# Editing an antibody Fv against a DUF4829 domain-containing protein

The target, a DUF4829 domain-containing protein from Bacillota: MMDLLGRLFGRRQPESPAAAWLRRRAQAEPAEVVVEHFRAIEAHDLEWILATLTPERARLYNSPSTFDRRRLSVKAARVTRVAPAPDAPVARVPGYAEQQVFRVEYELELAPGEARRDPTLAEGPQWAYFLLVRERAGEPWLIADWGR

The starting antibody Fv: VH: DVQLQESGPSLVKPSQTLSLTCSVTGDSVSSNSWSWIRKFPGNRLEYMGYVSKNGNAGYNPSLKSRISITRDTSKNQYYLDLNSVTTEDTATYYCANDYLTYWGQGTLVTVSA VL: DIVLTQSPATLSVTPGNSVSLSCRASQSVIYFLHWYQQKSHESPRLLIKYATDLESGIPSRFRGRGRGTRFRLSINSVETEDFGMYFCQQDLGGLPTFGGGTKLEIK

Backbone model:
């Protein structure tokens, strides 16, 4: 005898932001990846944040001492500019056929506390270089590094 | 509060260089990037280019061979030079900050023989 | 280059009525889309930044919406001071570009 209630109540859960991003990220240009990353930070959503990063960067970002401070410190974020910066002094990383550097300008509102120790994570208008990489055409662009 | 004011000739002959000055008050020219924009008869706006806080310039590719944007930090001014003008360069010229939130009043430049 | 197409080219409206202006981008600009008003003999005035954010000092009857390639500016209960030109502008990536404008005029 078939369980009619199980089939009638088949689980349809709201798609998480991370799952939605994973589904569409192969079609995103580098600027959208950066914007998504800051949205994920503002939402304090670890899975979503990590889905914008290379696996190598995601392992470093998920450090307990770094992760909790970054995630909890940002109250609001707005990316105000994303521009190519091909001449920026940013080291490339192995394993990715395509690599592009962008100068990213953004505004942060921080929670009170120790978040001000990272110069790229201070209150108000900020900027940093972001290294965007992908393994080959058709693969997702991912954030490999950022800094000044 | 940031204020910008354009100055320069209102009439330029074809083949000459159009030279404009933007005077900035309420901010230092060296602390930001600054832009030139023009509006043609018929209400078409065109971004012309910028000078960055580092003194580097970037230009609209359509103007690249004819345009120069420079600054003088001691006078707190930045400049537009547009070479080899034609009647198609008749427009109102605006200076503005890099986010285009503050604009000068604009100056009409007519290119006519 | 990213082309912005505004429609309609002209809107005639009686004060007190509401209007909606359109801006379409040839490719996604995410939210890097801004709206300006320009009245006769004045410089452009920023109304809406980043698609939806009202600039300080702008009346709340102005509202922006959209993301990606399709954007709208709404004006609830148009006032006589609102007549003039309206431009959208994008600044994603390299070269900023402007739409061709919508003229809002009294009916």
């Amino acid at each position: 005898m078939m369980d009619l209630l199980g089939r009638l109540f088949g689980r349809r859960q709201p798609e998480s932001p991370a799952a939605a991003w994973l589904r569409r990220r192969a079609q995103a240009e580098p600027a959208e990846v950066v914007v998504e990353h800051f949205r994920a930070i503002e939402a304090h959503d670890l899975e979503w944040i990590l889905a914008t990063l290379t696996p190598e960067r995601a392992r470093l970002y998920n450090s307990p001492s770094t992760f909790d401070r970054r995630r909890l410190s940002v109250k609001a974020a707005r990316v105000t500019r994303v521009a190519p910066a091909p001449d920026a002094p940013v080291a490339r990383v192995p394993g990715y056929a395509e690599q592009q550097v962008f100068r990213v300008e953004y505004e942060l509102e921080l929670a009170p506390g120790e978040a001000r120790r990272d110069p790229t994570l201070a209150e108000g208008p900020q900027w940093a270089y972001f290294l965007l990489v992908r393994e080959r055409a058709g693969e997702p662009w991912l954030i490999a590094d950022w800094g000044r | 509060d940031v204020q910008l004011q354009e100055s320069g000739p209102s009439l330029v002959k074809p083949s000459q260089t159009l030279s404009l000055t933007c005077s900035v008050t309420g901010d230092s020219v060296s602390s930001n990037s600054w832009s030139w924009i023009r509006k043609f008869p018929g209400n078409r706006l065109e971004y012309m280019g910028y000078v960055s806080k580092n003194g580097n310039a970037g230009y609209n590719p359509s103007l690249k061979s004819r345009i120069s944007i420079t600054r003088d930090t001691s006078k707190n001014q930045y400049y537009l030079d547009l070479n080899s003008v034609t009647t198609e360069d008749t427009a109102t010229y605006y200076c503005a900050n890099d986010y285009l939130t503050y604009w000068g009043q604009g100056t009409l430049v007519t290119v006519s023989a | 280059d990213i082309v912005l197409t505004q429609s309609p080219a002209t809107l005639s409206v009686t004060p007190g009525n509401s209007v909606s202006l359109s801006c379409r981008a040839s490719q996604s600009v995410i939210y890097f889309l801004h709206w300006y008003q320009q009245k006769s003999h004045e410089s452009p005035r920023l109304l809406i930044k980043y698609a939806t954010d009202l600039e300080s000092g702008i009346p709340s009857r102005f509202r922006g919406r959209g993301r990606g390639t399709r954007f709208r500016l709404s004006i609830n209960s148009v006032e006589t001071e609102d007549f003039g030109m309206y431009f959208c502008q994008q600044d994603l990536g390299g070269l900023p570009t402007f739409g061709g404008g919508t003229k809002l005029e009294i009916k």

The site spans a helical patch of the target, including A31, E32 and V35, and a strand carrying R78 through V82, with E105 nearby. The light chain covers the helix and hydrogen-bonds to the strand's backbone, while heavy-chain CDR-H3 meets target T80, R81 and E105.

Numbering is sequential along each chain and follows no antibody scheme. All structures and binding outcomes here are computed rather than measured. Each variant is made from, and compared with, the best design so far, called the reference.

## 1. Light-chain Y31W and F32L

The variant with light-chain Y31W and F32L has far lower predicted affinity than the reference. In CDR-L1, Y31 rests against target V35 and R78 and hydrogen-bonds to the V79 backbone, while F32 covers target V35, V79 and T80. The variant cannot be placed reliably. Losing either the tyrosine hydroxyl or the phenylalanine ring could be responsible.

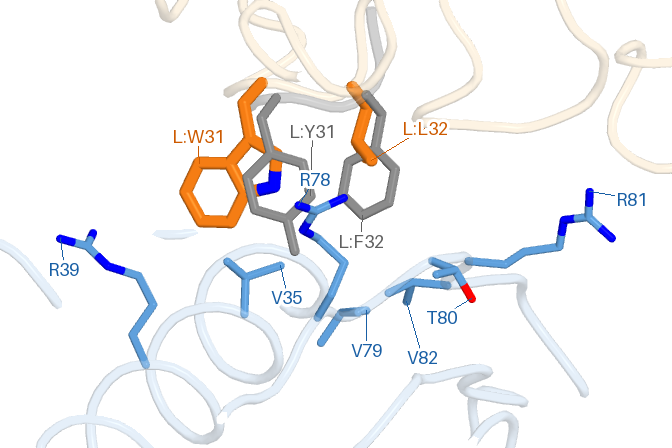
Light-chain Y31W and F32L are overlaid on the reference pose, with old side chains gray, new ones orange and target residues, including V35 and R78 through V82, blue. The close-ups each come from a single predicted structure, whose polar contacts are dashed; the text counts only contacts that most of the models share.

## 2. Light-chain I30V and Y50I

Light-chain I30V with Y50I is classed by prediction as strongly affinity-reducing. I30 lies against target A31, E32 and V35, and Y50 in CDR-L2 touches target T80 and hydrogen-bonds to its backbone. No dependable complex emerges. Valine may cover less of the helix, and an isoleucine side chain cannot supply the hydrogen bond.

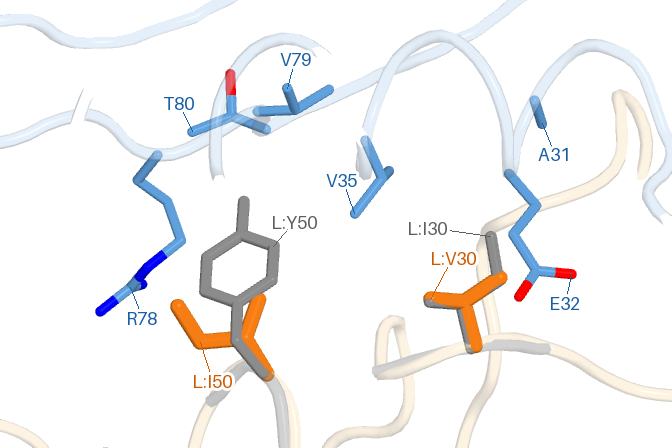
Light-chain I30V and Y50I are overlaid on the reference pose beside target A31, E32, V35 and T80.

## 3. Heavy-chain D98E

The model says heavy-chain D98E weakens the interface. D98 forms a salt bridge with target R81 and also hydrogen-bonds to it through its own backbone. Glutamate keeps the salt bridge, lies against R81 and remains near the like charge of target E105, but the backbone bond disappears. Neighbouring heavy-chain Y99 also loses its hydrogen bond and packing with target T80. The extra methylene apparently disturbs the loop's fit even though charge is conserved.

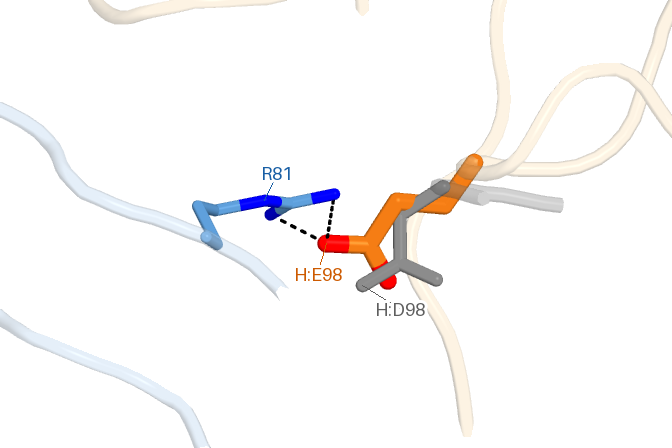
Heavy-chain D98E is shown with target R81.

## 4. Light-chain Y50E

The binder bearing light-chain Y50E falls far short of the reference in prediction. Its position on the target is uncertain. Glutamate offers no ring to lay against target T80 and, when charged, cannot donate a side-chain hydrogen bond, so it probably replaces neither role of the tyrosine.

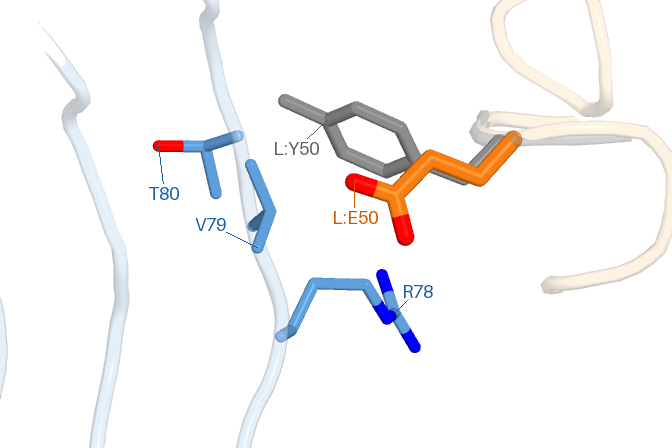
Light-chain Y50E is overlaid on the reference pose near target R78, V79 and T80.

## 5. Light-chain Y31S and L92I

With light-chain Y31S and L92I, the Fv is expected to bind much less tightly than the reference. L92 only grazes target A31 and V82, whereas Y31 spans the helix and strand. Serine retains a hydroxyl but is probably too short to reach the target V79 backbone. Without a reliable complex or separate edits, that explanation remains tentative.

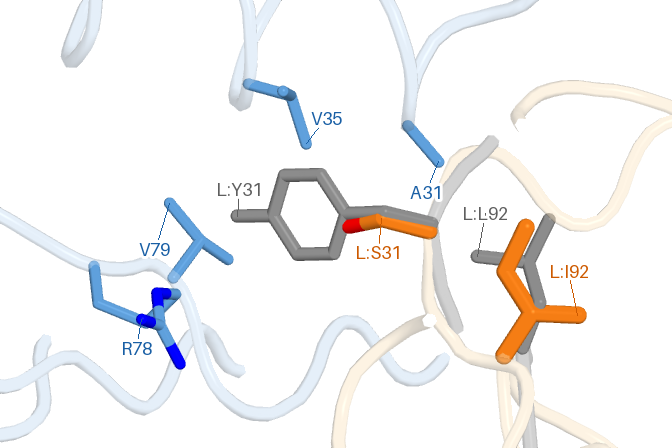
Light-chain Y31S and L92I are overlaid on the reference pose with target A31, V35, R78 and V79.

## 6. Heavy-chain S52F and light-chain I30F

Consider heavy-chain S52F with light-chain I30F, which greatly worsens predicted binding. Heavy-chain S52 has no persistent target contact, while light-chain I30 fits against the helix. A rigid ring might crowd that patch, but the new contacts are uncertain and the heavy-chain edit may also contribute.

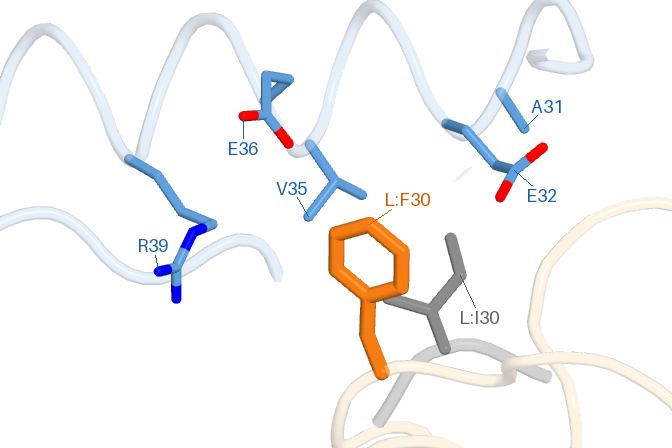
Light-chain I30F is shown beside target A31, E32, V35, E36 and R39.

## 7. Light-chain Y50F

The light-chain Y50F variant has lower predicted affinity than the reference. Phenylalanine still touches target T80 and also meets R78, and light-chain F32 gains contact with target R81. The hydrogen bond to the T80 backbone, however, is gone. Since only a hydroxyl is removed, this bond appears to be worth more than the added packing.

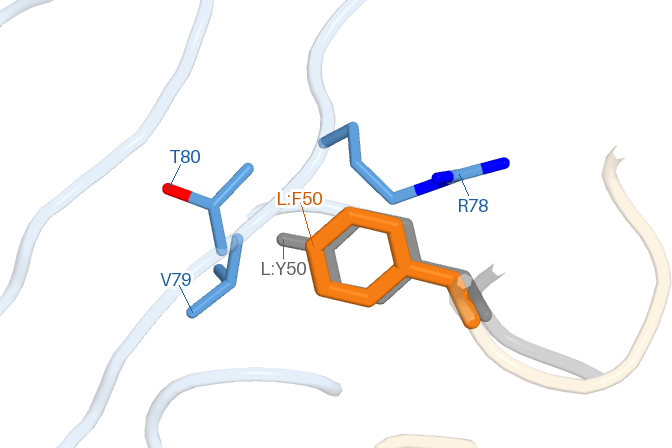
Light-chain Y50F is shown with target R78, V79 and T80.

## 8. Heavy-chain L100F

Heavy-chain L100F is classed by prediction as affinity-enhancing, and the variant becomes the reference. Neither side chain at this CDR-H3 position keeps contact with the target. Elsewhere, light-chain Y31 loses its packing against target R78, and light-chain K49 comes near that arginine's like charge. These contacts do not explain the gain, though an indirect effect on the loop is possible.

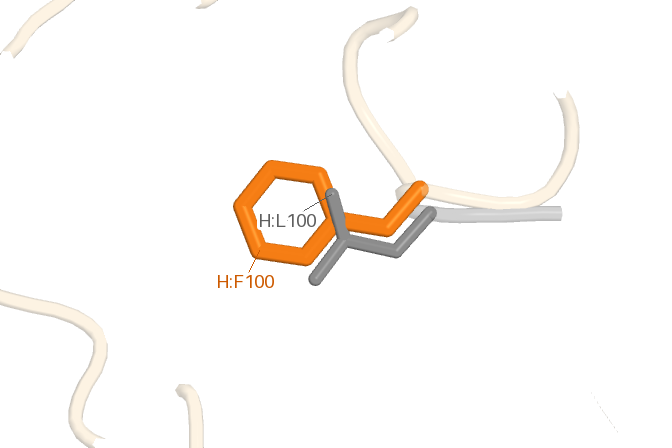
Heavy-chain L100F is shown with no target residue close enough to draw.

## 9. Light-chain Y31W and D53P

According to the model, light-chain Y31W with D53P severely weakens the interface. Tryptophan lacks the hydroxyl that Y31 offers the target V79 backbone. Proline cannot keep the salt bridge from D53 to target R78 and may distort CDR-L2. No trustworthy arrangement is found, and either edit could account for it.

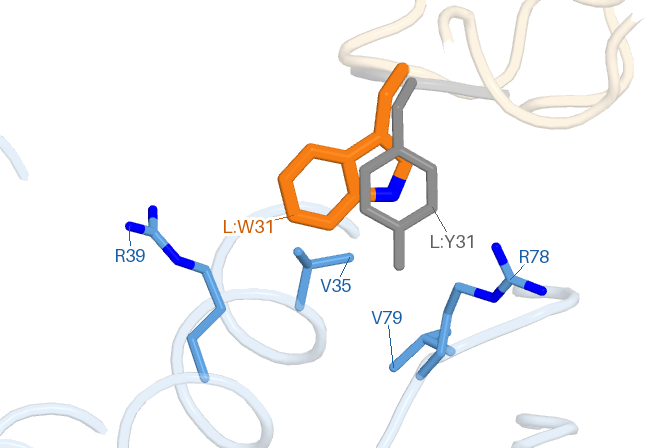
Light-chain Y31W is overlaid on the reference pose near target V35, R39, R78 and V79.

## 10. Heavy-chain N56S

The binder bearing heavy-chain N56S is predicted to perform about like the reference. Neither asparagine nor serine engages the target consistently from this CDR-H2 position, which fits a neutral result. The edit is not carried forward.

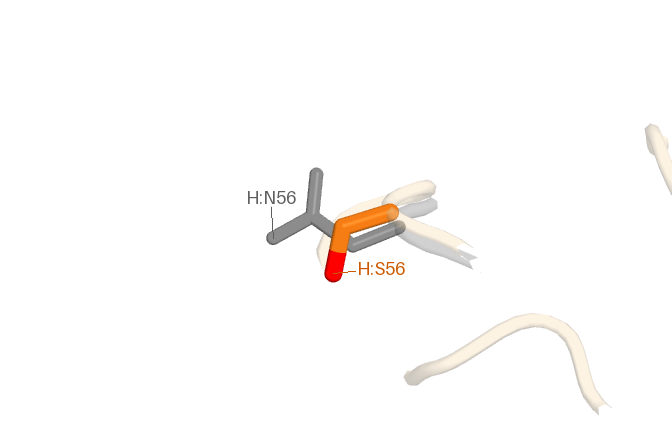
Heavy-chain N56S is shown with no target residue within drawing range.

## 11. Heavy-chain D98I and light-chain Y31R

The Fv with heavy-chain D98I and light-chain Y31R is expected to bind far more weakly than the reference. Its docking is unresolved. Isoleucine removes the charge that pairs with target R81, while arginine replaces the ring against target V35 and may be repelled by nearby target R78.

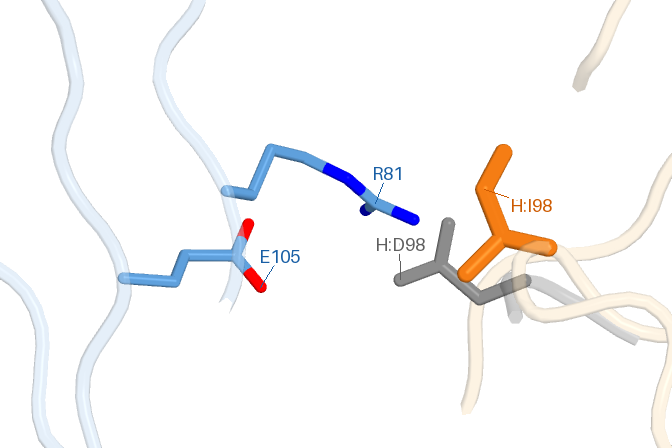
Heavy-chain D98I is overlaid on the reference pose beside target R81 and E105.

## 12. Light-chain F32D

Consider light-chain F32D, which sharply worsens modelled binding. In the reference, F32 sits between helix and strand, touching target V35, V79, T80 and R81. The variant finds no convincing fit. Aspartate probably leaves this space underfilled and puts a charge against the valines, where shedding water is costly.

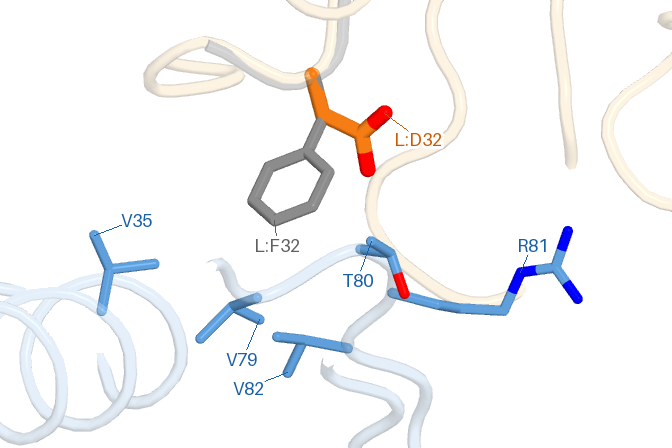
Light-chain F32D is overlaid on the reference pose among target V35 and V79 through V82.

## 13. Light-chain G93D

The light-chain G93D variant has much lower computed affinity than the reference. G93 in CDR-L3 makes a backbone-to-backbone hydrogen bond with target V82. Glycine permits close approach and unusual backbone angles, either of which aspartate could compromise. The variant's placement is too uncertain to tell which.

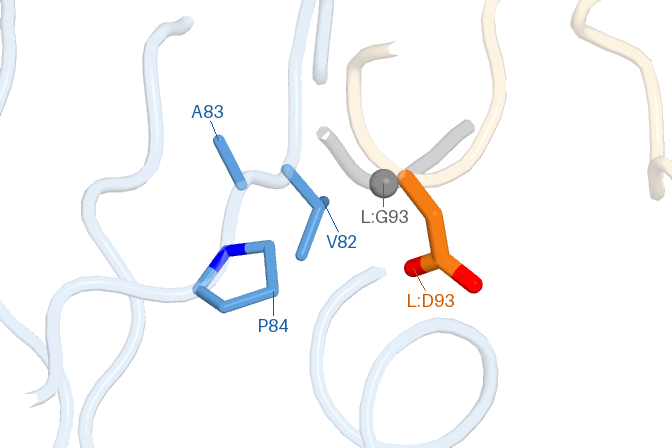
Light-chain G93D is shown with target V82, A83 and P84.

## 14. Heavy-chain D98F and light-chain D53W

Heavy-chain D98F with light-chain D53W is predicted to be strongly affinity-reducing. These aspartates pair with target R81 and R78, respectively. Aromatic replacements remove both charges and add bulk, and no reliable complex results. Lost charge pairing is a plausible cause, though the edits cannot be weighed separately.

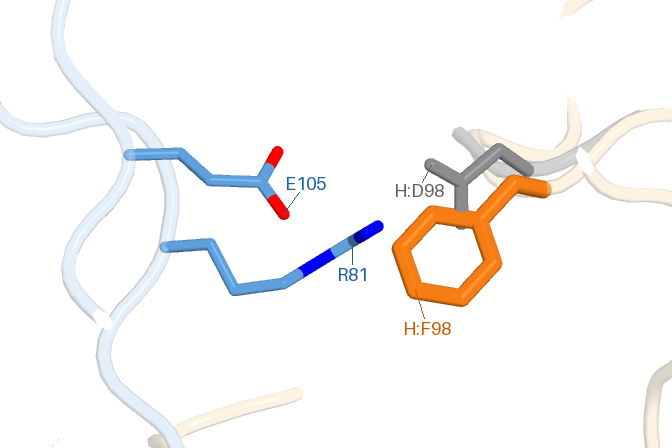
Heavy-chain D98F is overlaid on the reference pose near target R81 and E105.

## 15. Heavy-chain T101D and light-chain G94L

The model says heavy-chain T101D with light-chain G94L strengthens the interface, so both join heavy-chain L100F in the reference. Light-chain G94 only brushes target P84, whereas leucine settles against both A83 and P84, a nonpolar surface suited to its side chain. Heavy-chain position 101 has no lasting target contact before or after. The new packing is the visible explanation, but no variant isolates its contribution.

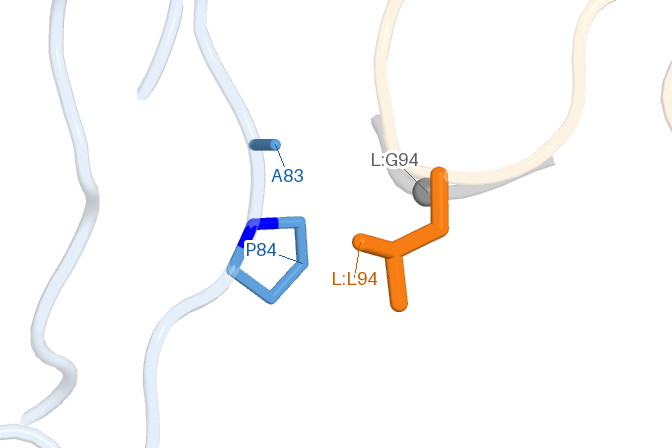
Light-chain G94L is shown beside target A83 and P84.

## 16. Heavy-chain D98N and light-chain Y31D

The binder bearing heavy-chain D98N and light-chain Y31D greatly underperforms the reference in prediction. Asparagine preserves the size of heavy-chain D98 but cannot form its salt bridge with target R81. Light-chain D31 probably lacks the reach to cover target V35 and bond to the V79 backbone. With no settled placement, either loss may matter.

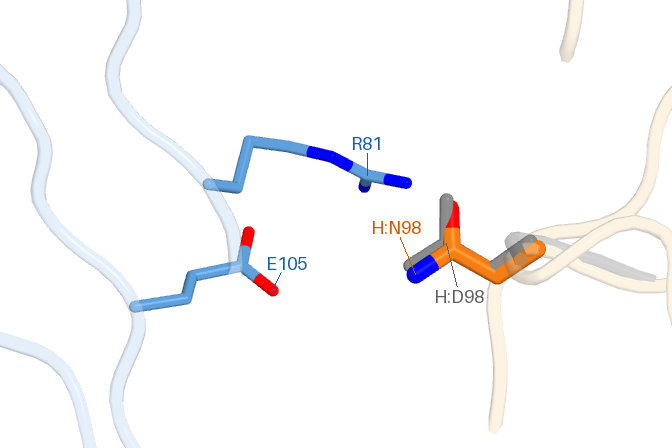
Heavy-chain D98N is overlaid on the reference pose with target R81 and E105.

## 17. Light-chain I30D and F32L

With light-chain I30D and F32L, the Fv is expected to bind far less tightly than the reference. I30 covers target A31, E32 and V35, and F32 now touches target V35 and V79 through V82. The new contacts cannot be assigned, but aspartate may repel target E32, and leucine may fill the ring's space poorly.

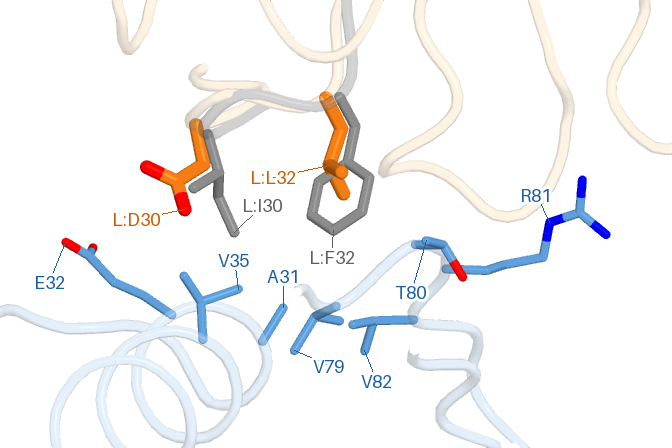
Light-chain I30D and F32L are overlaid on the reference pose beside target A31, E32, V35 and V79 through V82.

## The resulting design and the target's preferences

The best design overall: VH: DVQLQESGPSLVKPSQTLSLTCSVTGDSVSSNSWSWIRKFPGNRLEYMGYVSKNGNAGYNPSLKSRISITRDTSKNQYYLDLNSVTTEDTATYYCANDYFDYWGQGTLVTVSA VL: DIVLTQSPATLSVTPGNSVSLSCRASQSVIYFLHWYQQKSHESPRLLIKYATDLESGIPSRFRGRGRGTRFRLSINSVETEDFGMYFCQQDLGLLPTFGGGTKLEIK

It carries heavy-chain L100F and T101D and light-chain G94L. Its predicted binding is far better than that of the starting Fv, although confidence in the modelled interface is moderate.

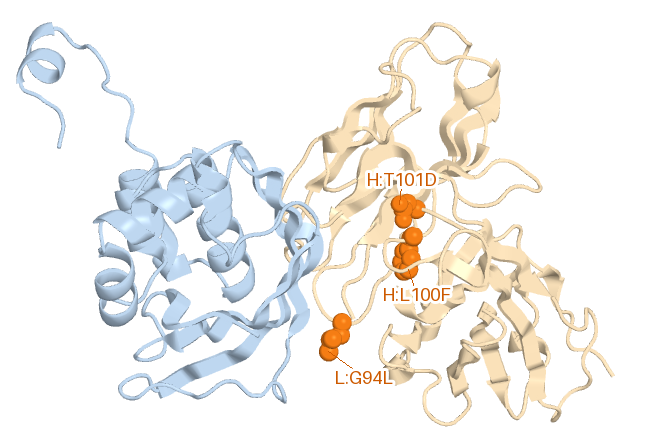
The whole final complex shows the target in pale blue, the binder in pale orange and side chains that differ from the start as orange spheres.

The predictions favor nonpolar cover around target V35 combined with hydrogen bonds to the strand's backbone. On the light chain, that means aliphatic I30 against the helix, aromatic F32 between helix and strand, tyrosines at 31 and 50 bonding to target V79 and T80, and glycine at 93 beside target V82. Single edits support the choices at 32, 50 and 93, while the evidence for 30 and 31 comes only from paired edits.

The target's strand arginines appear to prefer acidic partners: heavy-chain D98 for R81, where aspartate does better than glutamate, and, less certainly, light-chain D53 for R78. Heavy-chain Y99, never edited, adds hydrogen bonds to target T80 and E105. The predictions also favor heavy-chain F100, for unclear reasons, and nonpolar light-chain L94 over target A83 and P84 together with heavy-chain D101.

The changes they disfavor are putting charge into the nonpolar patch, removing the tyrosine hydroxyls that meet the strand, crowding light-chain position 93, and lengthening or neutralizing the acid that faces target R81.